The target is a MarR-family DNA-binding transcriptional regulator from Georgenia.

Target sequence: MSDPRWLSPVERETWLSISELVTTLQGALDTRLQQHAGVTFYEYMVMAMLSEHDDRTLQLSELAELTSGSLSRLSHVLTRLERHGWVVRERSPLNPRARIATLTDEGLEKVEQTAPAHVRDVRELVFDAIAPEDVPELARILAPVLDRARPPGRRVRTGRGLGVR

Starting nanobody, numbered sequentially along the chain: EVQLVESGGGLVQPGGSLRLSCAASGFKVSDGYMSWVRQAPGKGLEWIGRILARDRTEYNPSLQSLVTISRDNSKNTLYLQMNSLRAEDTATYYCARSRLFSETDFAYWGQGTTVTVSS

All structures and binding effects here are computed predictions, not measurements.

In the presence of D31N and R97Q, the nanobody's predicted binding appears unaffected. In CDR1, N31 removes a negative charge beside target D55 and hydrogen-bonds to that residue. In CDR3, Q97 gives up the arginine's salt bridge to target D54 and hydrogen bond to the H53 backbone. A gain and a loss may be cancelling. The starting design remains the template, the best design so far, on which each round builds.

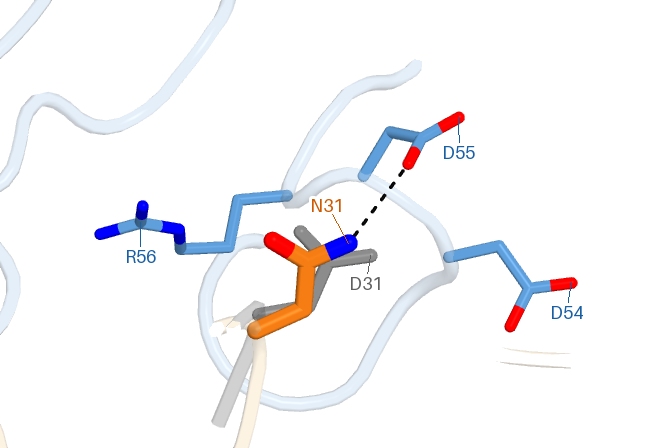
D31N beside target D54, D55 and R56, with the old side chain gray, the new one orange and target residues blue. These views use one predicted model apiece and draw its polar contacts as dashes; some don't hold up in repeat predictions, and the text doesn't count them.

Consider F101L. Relative to the template, predicted affinity is lowered. F101 in CDR3 lies against target helix residues Y44, A115, H118 and V119. Leucine keeps the others but misses Y44, suggesting that the aromatic ring's reach matters.

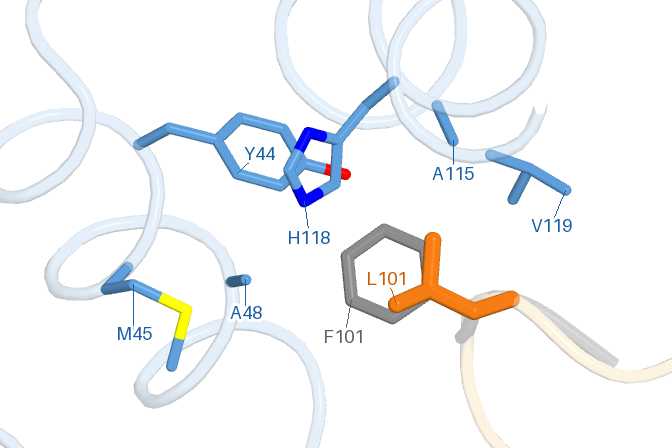
F101L among target Y44, A115, H118 and V119.

Swap in F101M and the nanobody ends up a weaker binder in the prediction. The complex cannot be modelled reliably, so methionine's contacts are unknown. A flexible chain may be a poor substitute for a broad, rigid ring.

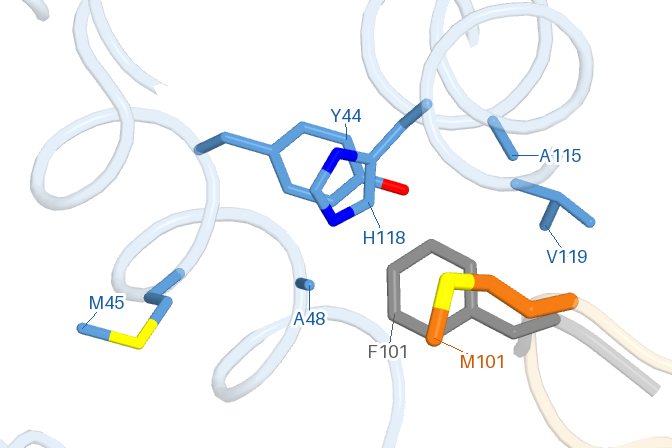
F101M with target Y44, A115, H118 and V119.

In the presence of R99S, predicted binding appears greatly diminished. R99 in CDR3 only grazes target E52, T158 and G159, and the serine variant has no dependable structure. Such light contacts do not explain so large a loss.

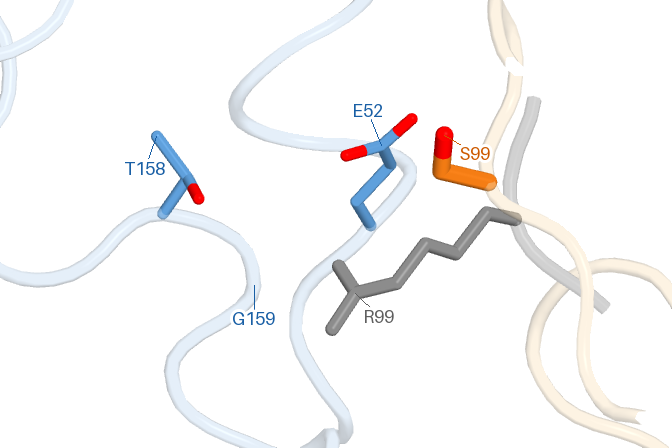
R99S near target E52, T158 and G159.

Consider A107S. Computed affinity is neither raised nor lowered. Alanine at this CDR3 position brushes target R160, and serine just as lightly adds G161 and L162. Binder Y108 gains a hydrogen bond to the target's G159 backbone without evident benefit, and the template stands.

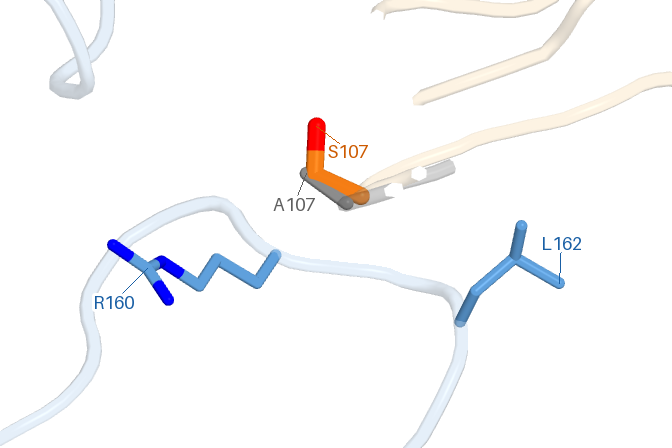
A107S near target R160 and L162.

Swap in D31N alone and the nanobody is predicted to bind more strongly. D31 contacts target D55 and R56, but holds its negative charge close to that of D55. Neutral N31 hydrogen-bonds to the backbone of target D54, which also gains packing from binder F27 and a hydrogen bond from binder Y108. Relief of charge repulsion is a likely cause, and the result implies that R97Q offset this gain earlier. D31N joins the template.

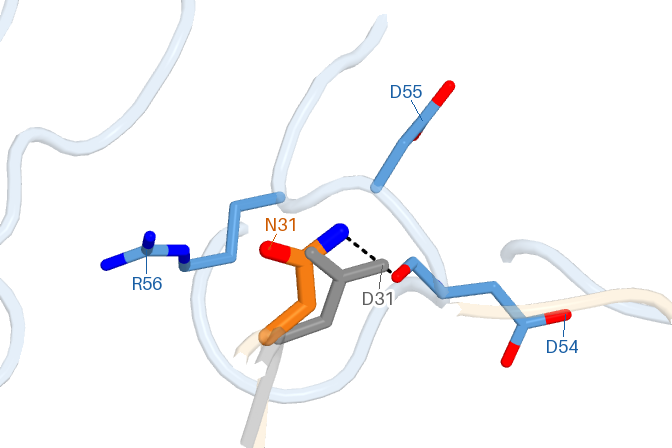
D31N beside target D54, D55 and R56.

With A53I present, modelled binding appears unchanged. A53 in CDR2 rests on target L108 and E109, and its backbone hydrogen-bonds to E112. Isoleucine keeps all this and extends the packing to target D105 and E112, perhaps gaining little because those neighbours are charged. The swap is not kept.

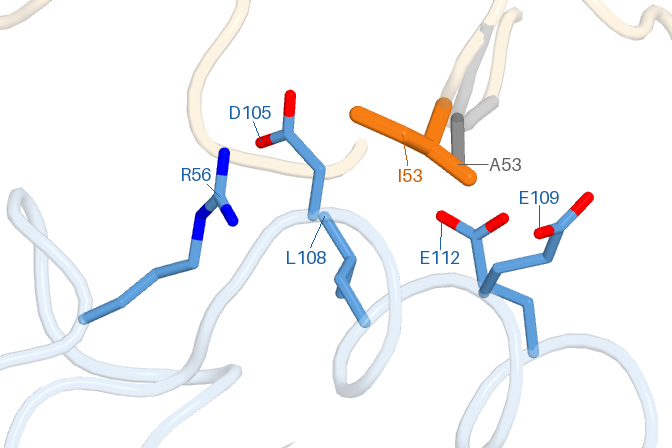
A53I against target D105, L108, E109 and E112.

Consider R97N. Against the template, expected affinity falls sharply. Short, neutral asparagine loses the salt bridge to target D54 and finds no lasting partner. Binder F27, N31 and Y108 also let go of D54, with N31 shifting to target D55. The arginine may therefore help arrange the binder around this acidic loop.

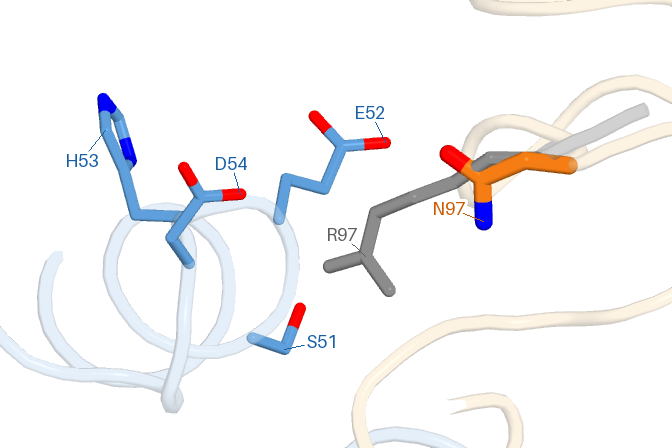
R97N near target S51, E52, H53 and D54.

Swap in G26K and the design is predicted to bind much like the template. G26 in CDR1 has no stable contact, and lysine only skims target D54. A new hydrogen bond from binder R97 to the target's S51 backbone brings no apparent advantage, so glycine stays.

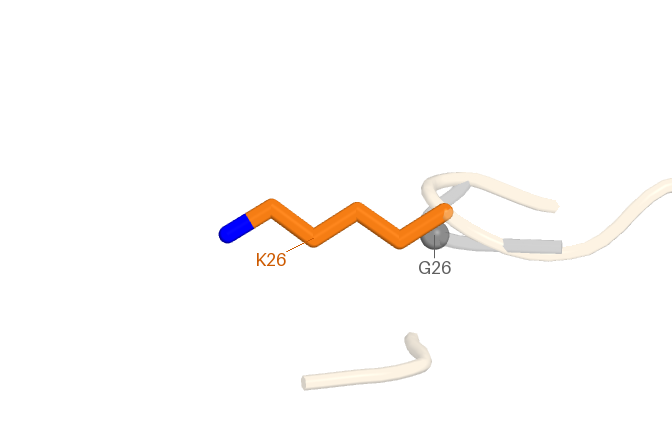
G26K, with no target residue close enough to be drawn.

In the presence of Y33N, computed binding appears unaffected. Y33 in CDR1 leans on target L108, whereas asparagine just reaches E112, and binder F27 and Y108 lose their contacts with target D54. The ring seems dispensable, though the contacts do not show why these losses are tolerated. The template is unchanged.

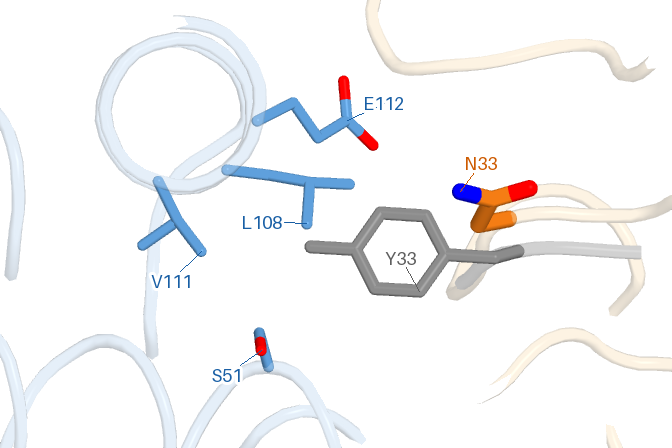
Y33N near target S51, L108, V111 and E112.

Consider Y33V together with R97G. Predicted affinity is lowered greatly. The swaps remove the tyrosine that meets target L108 and the arginine that pairs with D54, and no trustworthy structure emerges. Losing R97 fits the earlier rounds as a cause, but valine's share cannot be separated.

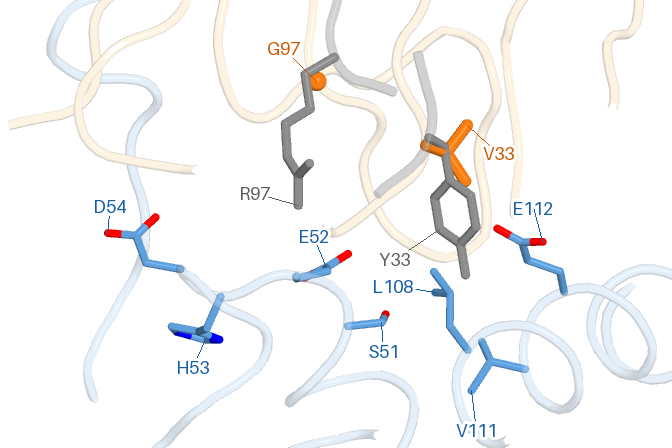
Y33V and R97G with target S51, E52, H53, D54, L108, V111 and E112.

Swap in Y33M and the nanobody ends up a stronger binder in the prediction. Tyrosine's packing against target L108 gives way to methionine's against E112. A long, flexible, nonpolar chain may fit along the glutamate's carbon stem better than a bulky ring or a short asparagine does. Y33M joins D31N in the template.

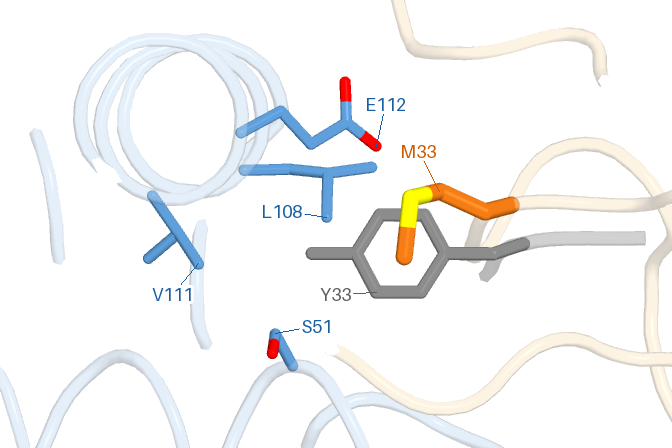
Y33M near target S51, L108, V111 and E112.

With F101S present, modelled binding appears severely diminished. Of phenylalanine's contacts with target Y44, A115, H118 and V119, serine retains only a faint touch on V119. A small polar side chain probably leaves this largely hydrophobic patch uncovered, in keeping with the milder losses for leucine and methionine.

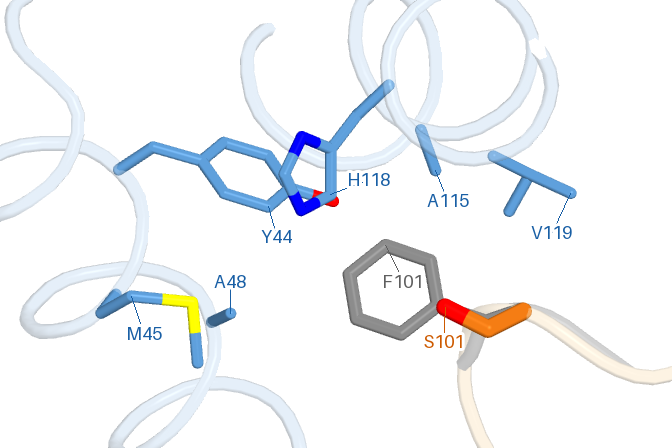
F101S among target Y44, A115, H118 and V119.

Consider A107S on the current template. Expected affinity is neither raised nor lowered. Neither side chain holds a contact with the target. The salt bridge from binder R97 to target D54, no longer steady in this template, returns without evident gain. A107 stays.

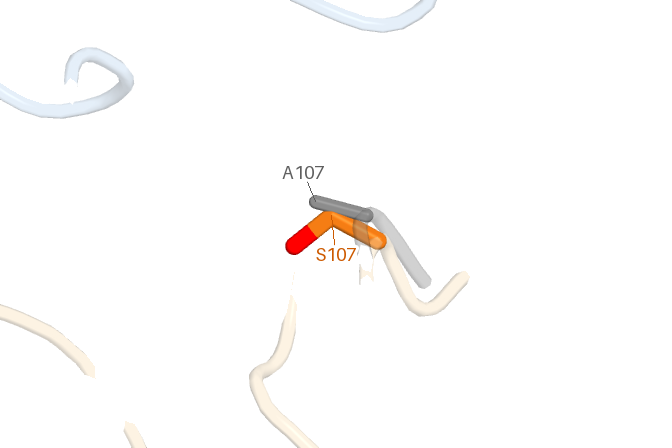
A107S, with no target residue close enough to be drawn.

Swap in A53I and E103K and the nanobody is predicted to bind more tightly. I53 again adds packing against target D105 and E112, and binder Y108 picks up target G161. Position 103 in CDR3 has no stable contact before or after, although a positive charge could suit this acidic surface at a distance. A53I alone made no difference on an earlier template and E103K is untested alone, so the credit belongs to the pair. Both are kept.

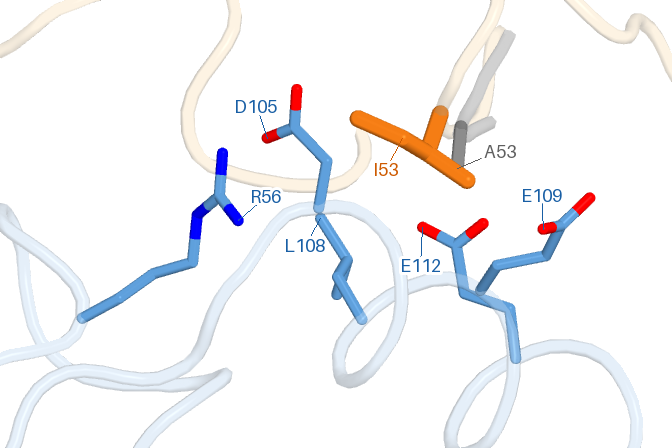
A53I against target D105, L108, E109 and E112.

The best design carries D31N, Y33M, A53I and E103K. It is predicted to bind far better than the starting nanobody, with a confidently modelled interface.

Final sequence: EVQLVESGGGLVQPGGSLRLSCAASGFKVSNGMMSWVRQAPGKGLEWIGRILIRDRTEYNPSLQSLVTISRDNSKNTLYLQMNSLRAEDTATYYCARSRLFSKTDFAYWGQGTTVTVSS

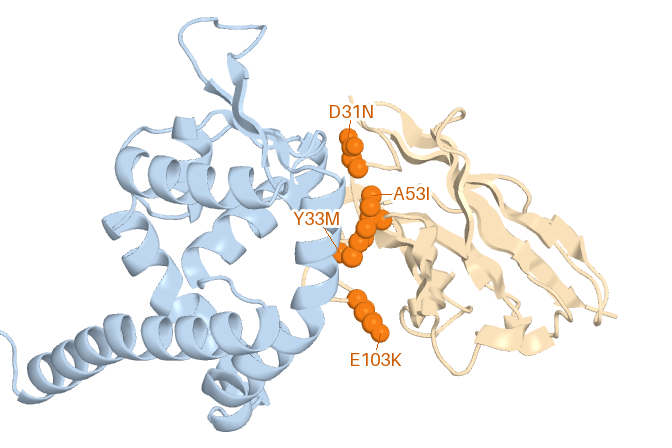
The whole final complex, with the target pale blue, the binder pale orange and the side chains that differ from the start as orange spheres.

Against this target, the predictions favor hydrophobic anchors on the helices and neutral or positive side chains near the acidic residues. Binder position 101 does best with phenylalanine, covering target Y44, A115, H118 and V119, while position 33 prefers methionine against target E112. Binder L100 against target A48, E52 and V111, L52 against E112, and R54 in salt bridges with E106 and E109 also carry the modelled interface, though none is varied. Isoleucine fits at binder position 53, with a predicted gain seen only alongside K103.

At the target's D54 and D55 loop, the predictions favor neutral asparagine at binder position 31 and arginine at 97, even though that arginine's salt bridge comes and goes. Binder F27 and Y108 also meet D54, and Y108 reaches target R160 and G161. Arginine is favored at binder position 99, which contacts target L162 in the final model. The changes to avoid are a negative charge beside target D55, smaller or non-aromatic replacements for binder F101, and short neutral replacements for R97 or R99. The swaps tried at peripheral binder positions 26 and 107 offer no predicted benefit.